Designing a minibinder against a bacterial DUF3833 protein

An arginine stands on a strand of this bacterial DUF3833 domain-containing protein, offering a binder both a positive charge and a long carbon chain to lean against. The rest of the site mixes hydrophobic side chains with charged ones. Our starting design, a 65-residue minibinder, meets it mostly through its second helix. Every structure and outcome described here is a computational prediction, not a measurement.

Target sequence: MRGILLIAVVLTGCSRGLTVPEVGQGGPDFDPVRFFSGHVRSWGVMEDRGGQPTGIVTTDCEGVADGPDGLLMTQRLVVDGRPSVRVWRMRRVGAGRFEATANDMVGIATGEASGRAFQWHWTLALSPGNWLENVDMEQWWYLQDDGSMLNRTIIRKVGVVVAEVTEHFVPVR

Starting binder: DPLLELVKLLKRMRKGYQKDKKEADKDIEKNAKAAYRTFMMVLVFNALIDFVEELRAAVLKATGQ

Co-folded model of the target and the binder:
Amino acid sequence: MRGILLIAVVLTGCSRGLTVPEVGQGGPDFDPVRFFSGHVRSWGVMEDRGGQPTGIVTTDCEGVADGPDGLLMTQRLVVDGRPSVRVWRMRRVGAGRFEATANDMVGIATGEASGRAFQWHWTLALSPGNWLENVDMEQWWYLQDDGSMLNRTIIRKVGVVVAEVTEHFVPVR
Amino acid sequence: DPLLELVKLLKRMRKGYQKDKKEADKDIEKNAKAAYRTFMMVLVFNALIDFVEELRAAVLKATGQ
């Protein structure tokens, strides 16, 4: 009698993404209220869903204290030569927890910092009161050893990736 | 074909924003804040159209068409 031995080999991939605590460990502690206090500039690129560059992104940020745990920050953005202004009100609300509002945001952004890493989601309102023109922002911030910060932003509409932005933020003296 | 009809709807909406974007680009000084909005909305509909077209192509392939 001839038996057939069927061996199922299960390949387990270990390419899962890191959590905020995992990617943040071992680095300098990131506090966005502290980081954005004062003058900060950024340079970056926006790429479409296919990974093709769609424009250069630059920002100029001016932050001032808004109480002991708060920040009022004016961000002047230029996206492919198109200027806009976003005014943030950000505050610490717990250990490694942050909340923010902005003039072009729906509701409240809630963020988590752990070590060098920070992450939040929020809804950008491109035309206030018109929900059809809302987009979802997912932002990851990574404080670097030299005091600069790397931003990766994923922009989505109804779960579909619209664009990805990579930016380098540098405090200006 | 409901996916084809969805693609047609998305293309019609994109055409509206492309027209607005073209008009805003002619007078950046006059319509500076609209330029950012229309740029972003064209990107949104480009992505949605591409996604639905990819889905439709996969469905057609899966049905032997």

That arginine is the target's R82. Each round makes one or more replacements in the template, the best design so far, and is judged against it.

1. What does A47K/E54P do to the binder's second helix? Result: a predicted loss. In the template, A47 rests against the target's R49 and V162, and E54 forms a salt bridge with R49. The variant cannot be placed reliably. Lysine may repel the arginine and proline may disturb the helix, but their effects are not separated.

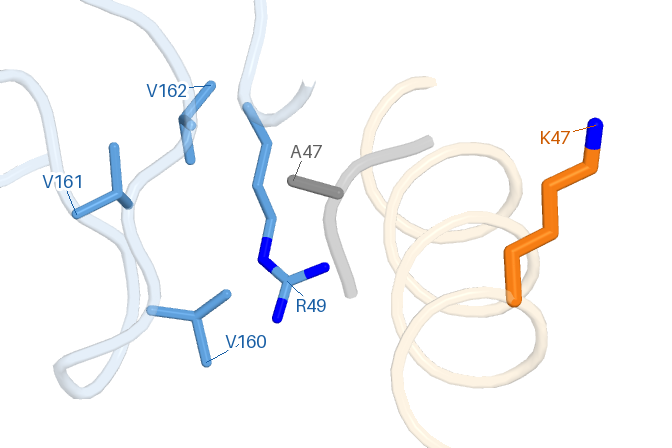
A47K laid onto the template's pose near target R49 and V162, with the old side chain gray, the new one orange and target residues blue. Only one of the repeated predictions is pictured each time, with dashes for its possible hydrogen bonds; a bond that most other predictions lack is treated as absent in the text.

2. How does E54Y fare, exchanging an acid for an aromatic ring? Result: it is predicted to be harmless, and the template stays. Tyrosine cannot form the salt bridge to the target's R49, which suggests that the bridge matters little, although this variant's pose is uncertain.

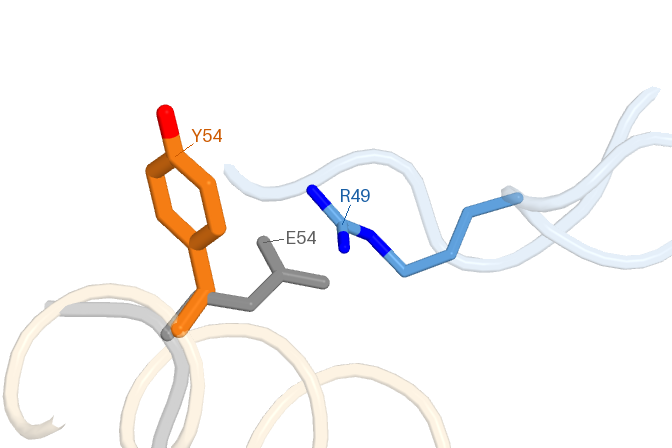
E54Y beside target R49.

3. What happens when F39S/L48N puts polar side chains on the second helix? Result: a predicted loss. F39 lies against the target's V79, D80 and R82, and L48 against its K157 and V160. Lost hydrophobic contact is a plausible cause, but there is no dependable model of the new complex to confirm it.

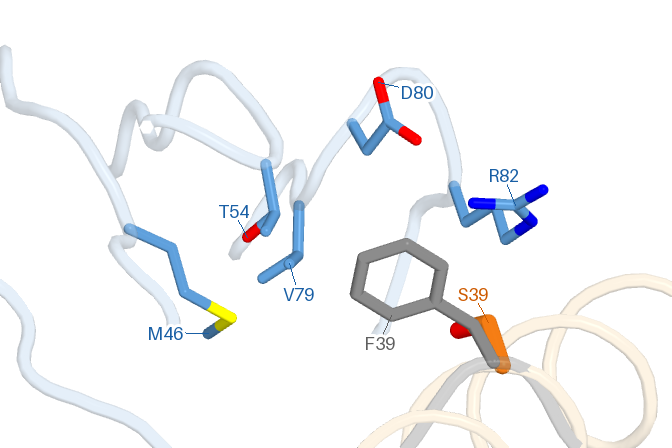
F39S with target V79, D80 and R82.

4. Does a small branched side chain, E54V, change anything? Result: the prediction is about level, so the template keeps E54. The pose is again unclear, but removing the charge that pairs with the target's R49 shows no evident cost.

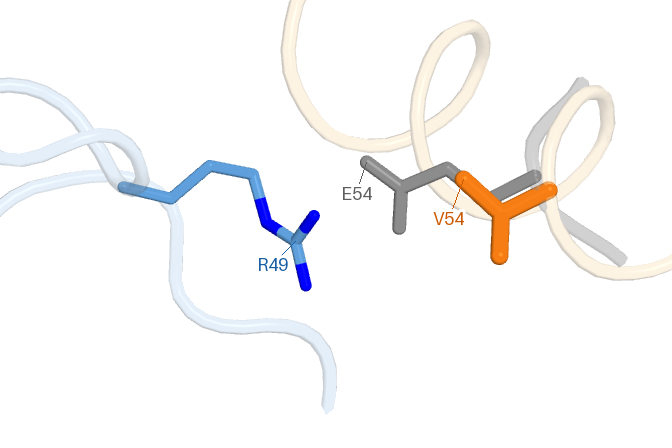
E54V beside target R49.

5. What comes of Y36F/R37W, early in the second helix? Result: a large predicted gain, and this becomes the template. F36 keeps the tyrosine's contacts with the target's V79, S84 and L126. W37 lies against target L126 and E133, giving up the arginine's salt bridge to E133 and its contact with S127. Elsewhere, binder I28 reaches target R82 and binder M40 reaches target M46. A less polar face may settle more closely, but neither replacement can take the credit alone.

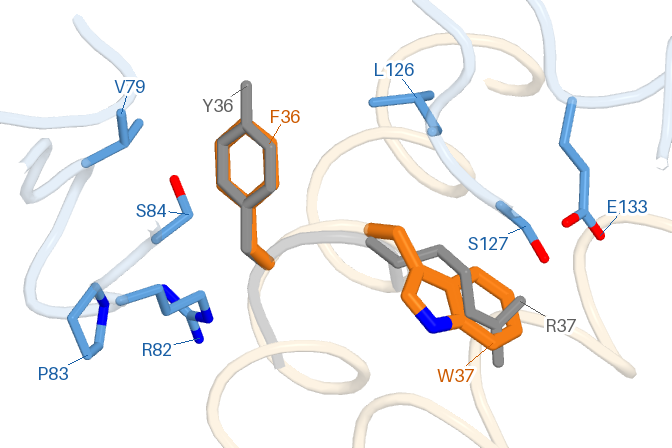
Y36F/R37W among target V79, S84, L126 and E133.

6. How does the interface respond to F39V? Result: the replacement is predicted to be very harmful. Phenylalanine spans the target's V79, D80 and R82, whereas valine reaches only R82. Binder L43 and L48 also lose target T54 and K157, respectively, though binder M40 gains target I155. Valine seems too short to cover this patch.

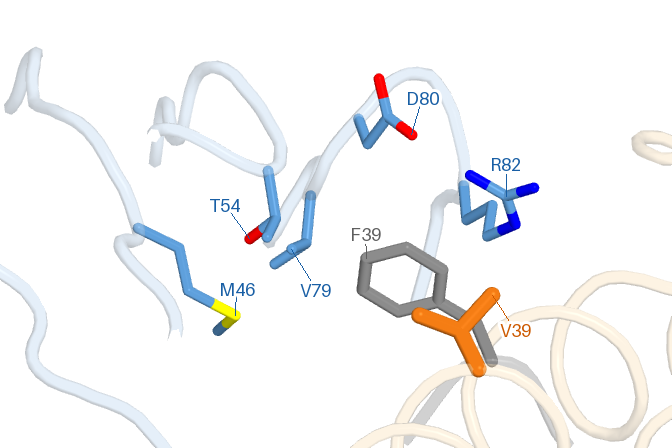
F39V facing target V79, D80 and R82.

7. What if L43Y/L48A enlarges one leucine and shortens another? Result: a large predicted loss. The binder's L43 normally touches target T54, and its L48 touches target K157 and V160. With no trustworthy pose for the variant, crowding by tyrosine and a gap left by alanine are both only possibilities.

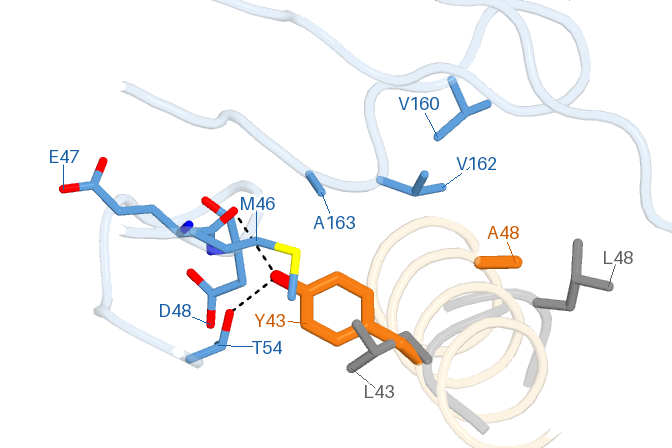
L43Y/L48A near target M46, T54 and V160.

8. What is the effect of M40V/F51M? Result: the pair is predicted to be harmless, and is not carried forward. At binder position 40, valine keeps target L126 but loses M46. At position 51, methionine keeps target V160 but loses R49. Binder F39 picks up target T54, while binder L48 leaves target K157. In this combination, the lost contacts appear dispensable or compensated.

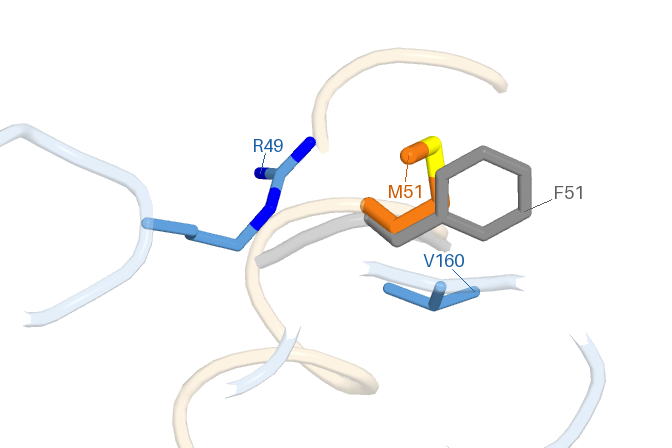
F51M with target R49 and V160.

9. Where does V44W/L48Q lead? Result: to a large predicted loss. V44 sits against the target's K157 and V162, and L48, a helical turn away, meets its K157 and V160. Tryptophan may be too bulky and glutamine too polar, though the variant's placement is too uncertain to tell.

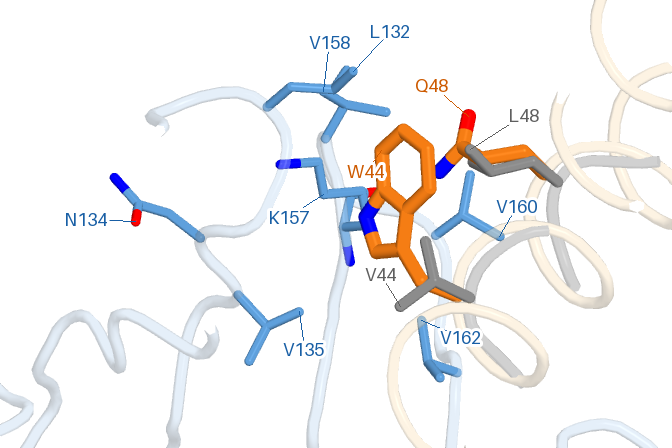
V44W/L48Q laid onto the template's pose, near target K157, V160 and V162.

10. How about Y17F/F39L, with a replacement in each of the first two helices? Result: it is predicted to be very harmful. Without its hydroxyl, residue 17 loses the hydrogen bond to the target's E133 and only grazes that residue. L39 retains target V79 and R82 but not D80. Binder M40 also loses target M46, while binder I28 gains target P83. Either replacement could be responsible.

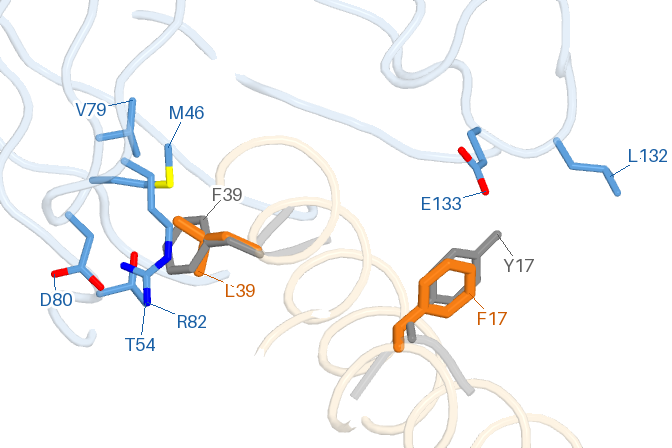
Y17F/F39L with target V79, D80, R82 and E133.

11. What does F51L do on its own? Result: a large predicted loss. Leucine keeps the target's V160 and loses its R49, while binder L48 leaves target K157 and binder M40 gains target I155. The methionine variant in round 8 loses those same contacts without penalty, so the contacts do not explain the difference.

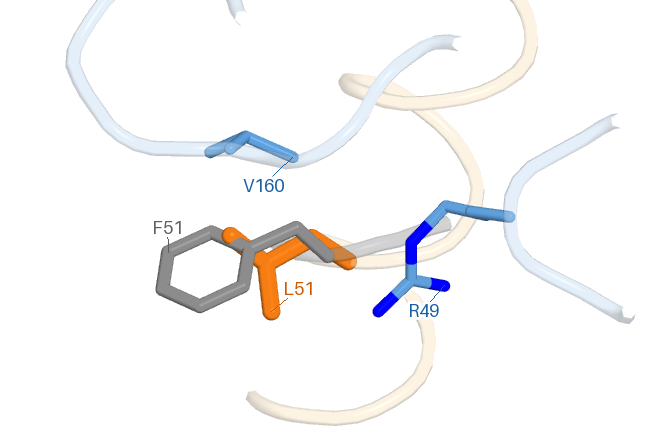
F51L with target R49 and V160.

12. What follows from E29Q/K33H, in the binder's loop and the start of its second helix? Result: a predicted gain, and both replacements join the template. Neither original residue has a steady contact with the target. Q29 has none either, and H33 just brushes the target's P83, L126 and P128. Such light contact explains little, though removing two charges might change how this corner of the binder settles.

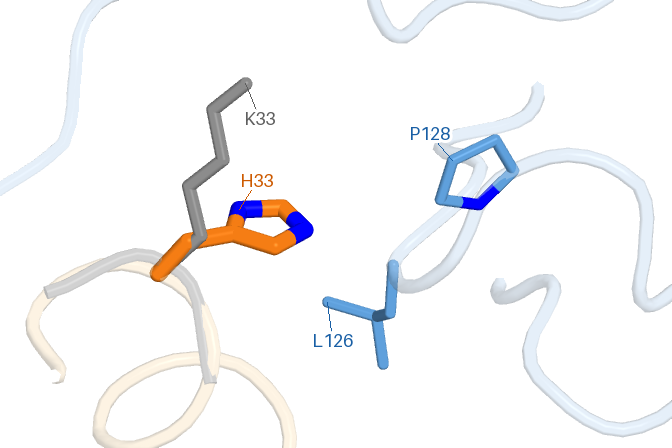
K33H near target L126 and P128.

13. Does lengthening an acid by one carbon, D50E, matter? Result: essentially no predicted change, so D50 stays. Aspartate hardly reaches the target's R49, while glutamate forms a salt bridge with it. As at binder position 54, pairing with this arginine seems to count for little, perhaps because water competes for both charges.

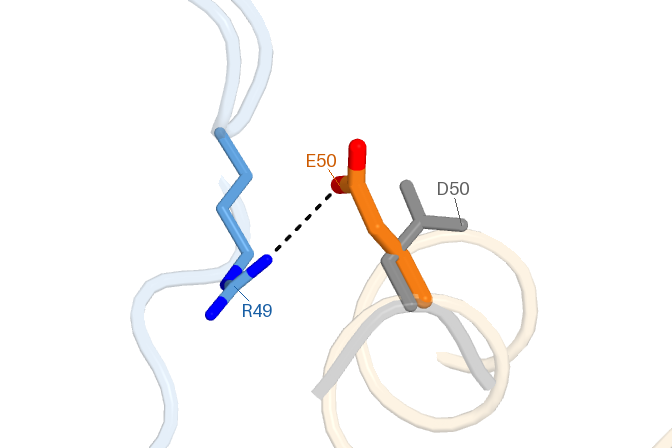
D50E beside target R49.

14. What happens when F36Y puts the hydroxyl back? Result: it is predicted to be harmless, and the template keeps F36. Both rings contact the target's V79, S84 and L126, although binder A47 and F51 lose target R49 in the variant. Either ring appears to serve, so the hydroxyl alone is an unlikely explanation for round 5.

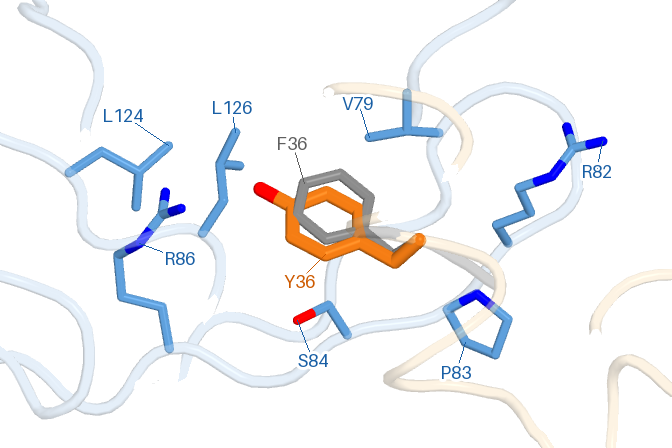
F36Y among target V79, S84 and L126.

15. How does Y17R fare opposite the target's E133? Result: a large predicted loss. A salt bridge to E133 takes the place of tyrosine's hydrogen bond and close contact. Meanwhile, binder A35 loses a backbone hydrogen bond to target R82, and binder F36 loses target L126. Together with round 10, this suggests that the position suits a ring bearing a hydroxyl, and that opposite charge is no substitute.

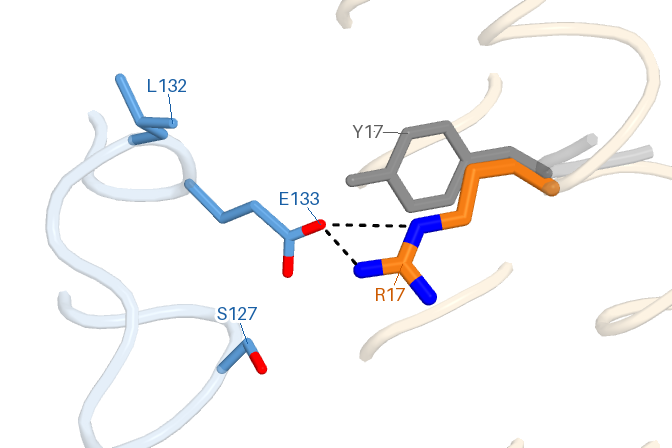
Y17R with target S127, L132 and E133.

16. What does K21D/M41V bring, reversing a charge and shortening a hydrophobic side chain? Result: the pair is predicted to be very harmful. K21 sits near the like-charged target R82, and D21 turns that into a salt bridge. V41 keeps methionine's partners, target L126 and E133. However, binder I28 loses R82 and binder F36 loses L126, even as binder W37 gains target S127. The altered fit may outweigh the new bridge, with either replacement a possible cause.

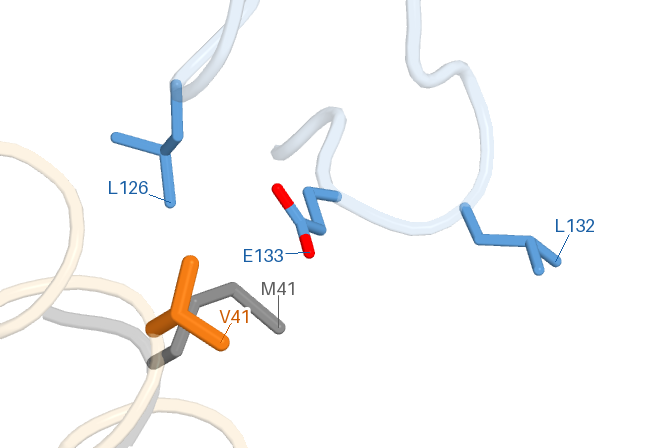
M41V near target L126, L132 and E133.

17. What is the outcome of I28L/V44H? Result: a large predicted loss. In the loop, I28 rests on the target's R82, while leucine only skims G81, R82 and P83. H44 adds target V135 to valine's K157 and V162, but the binder loses the A35 hydrogen bond to R82 and the F36 contact with L126. As in round 9, a larger residue at 44 may displace the helix, though neither round tests it alone.

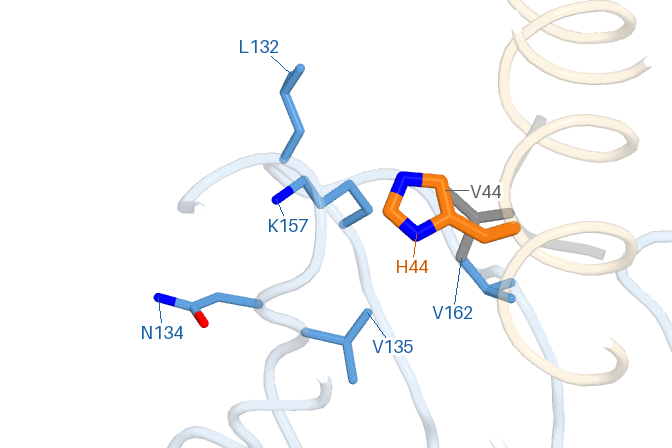
V44H among target V135, K157 and V162.

18. What if W37R restores the starting arginine? Result: the replacement is predicted to be helpful, and it enters the template. Arginine keeps tryptophan's contacts with the target's L126 and E133 and adds a salt bridge to E133, while binder F39 gains target M46. Its long chain and charged tip plausibly suit a leucine next to a glutamate. Both halves of round 5 have now been undone separately without loss, in templates carrying Q29 and H33, so that earlier gain may depend on context.

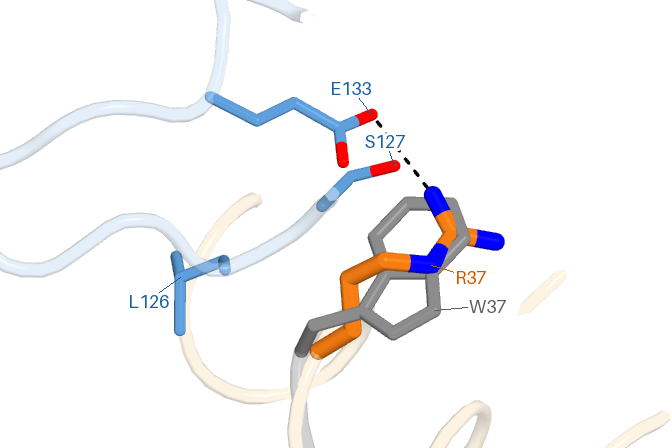
W37R with target L126, S127 and E133.

19. How does A47I/E54D fare near the target's R49? Result: a predicted loss. Isoleucine adds target D48 to alanine's R49 and V162, while the shorter D54 loses the salt bridge. Farther along, binder F39 loses target M46 and T54, and binder M40 loses target I155. Since other replacements at 54 are tolerated, bulk at 47 is the likelier cause, though it is not isolated.

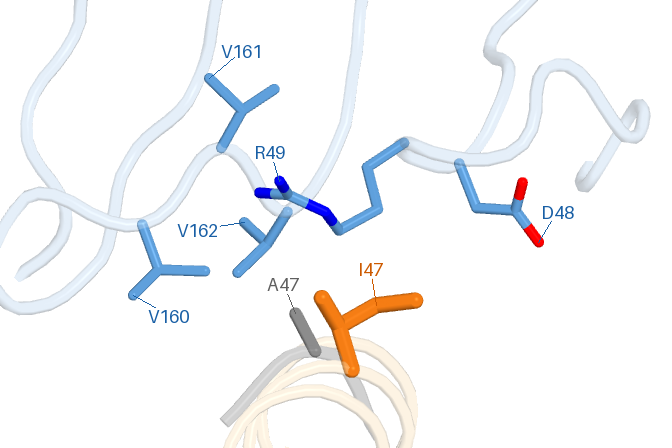
A47I near target D48, R49 and V162.

The best design is the template from round 18. It differs from the start by E29Q/K33H/Y36F, which amounts to a large predicted gain, and its interface is modelled with confidence.

Final binder: DPLLELVKLLKRMRKGYQKDKKEADKDIQKNAHAAFRTFMMVLVFNALIDFVEELRAAVLKATGQ

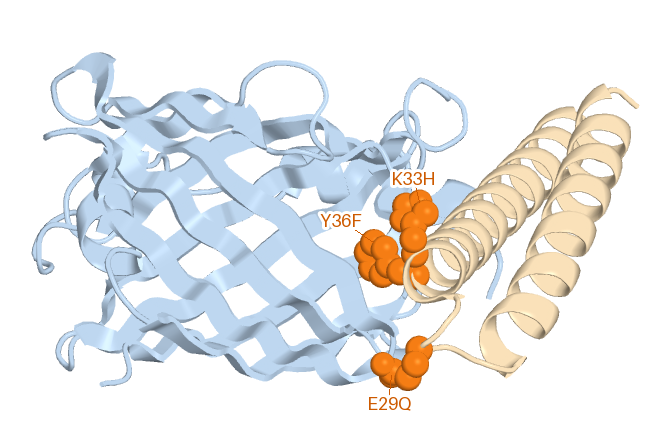
The final complex, with the target pale blue, the binder pale orange and the side chains that differ from the start as orange spheres.

So what does this target want? The predictions favor a largely hydrophobic second helix. Phenylalanine at binder position 39 has strong support: in the final model it touches the target's M46, T54, V79, D80 and R82, and every variant with a smaller residue there loses ground. Position 36 takes phenylalanine or tyrosine against target V79 and L126. Position 51 favors phenylalanine over leucine near target V160, with methionine tolerated alongside M40V. Paired replacements suggest, less firmly, keeping the binder's V44 and A47 small and retaining its M41, L43 and L48.

Around that face, the predictions favor binder Y17 and R37, which each combine close contact with a polar bond to the target's E133. They also favor Q29 and H33 as a pair, with H33 hydrogen-bonded to the backbone of target L126 in the final model. The target's R82 is further held by binder D25, I28 and A35.

The changes to avoid are shrinking the ring at 39, replacing the tyrosine at 17 and, probably, adding bulk at 44 or 47 or polarity at 48. A salt bridge alone is a poor guide: those to the target's R49 make little predicted difference, and new ones from binder positions 17 and 21 appear in variants with large predicted losses. The predictions favor a charge pair when the surrounding fit is preserved.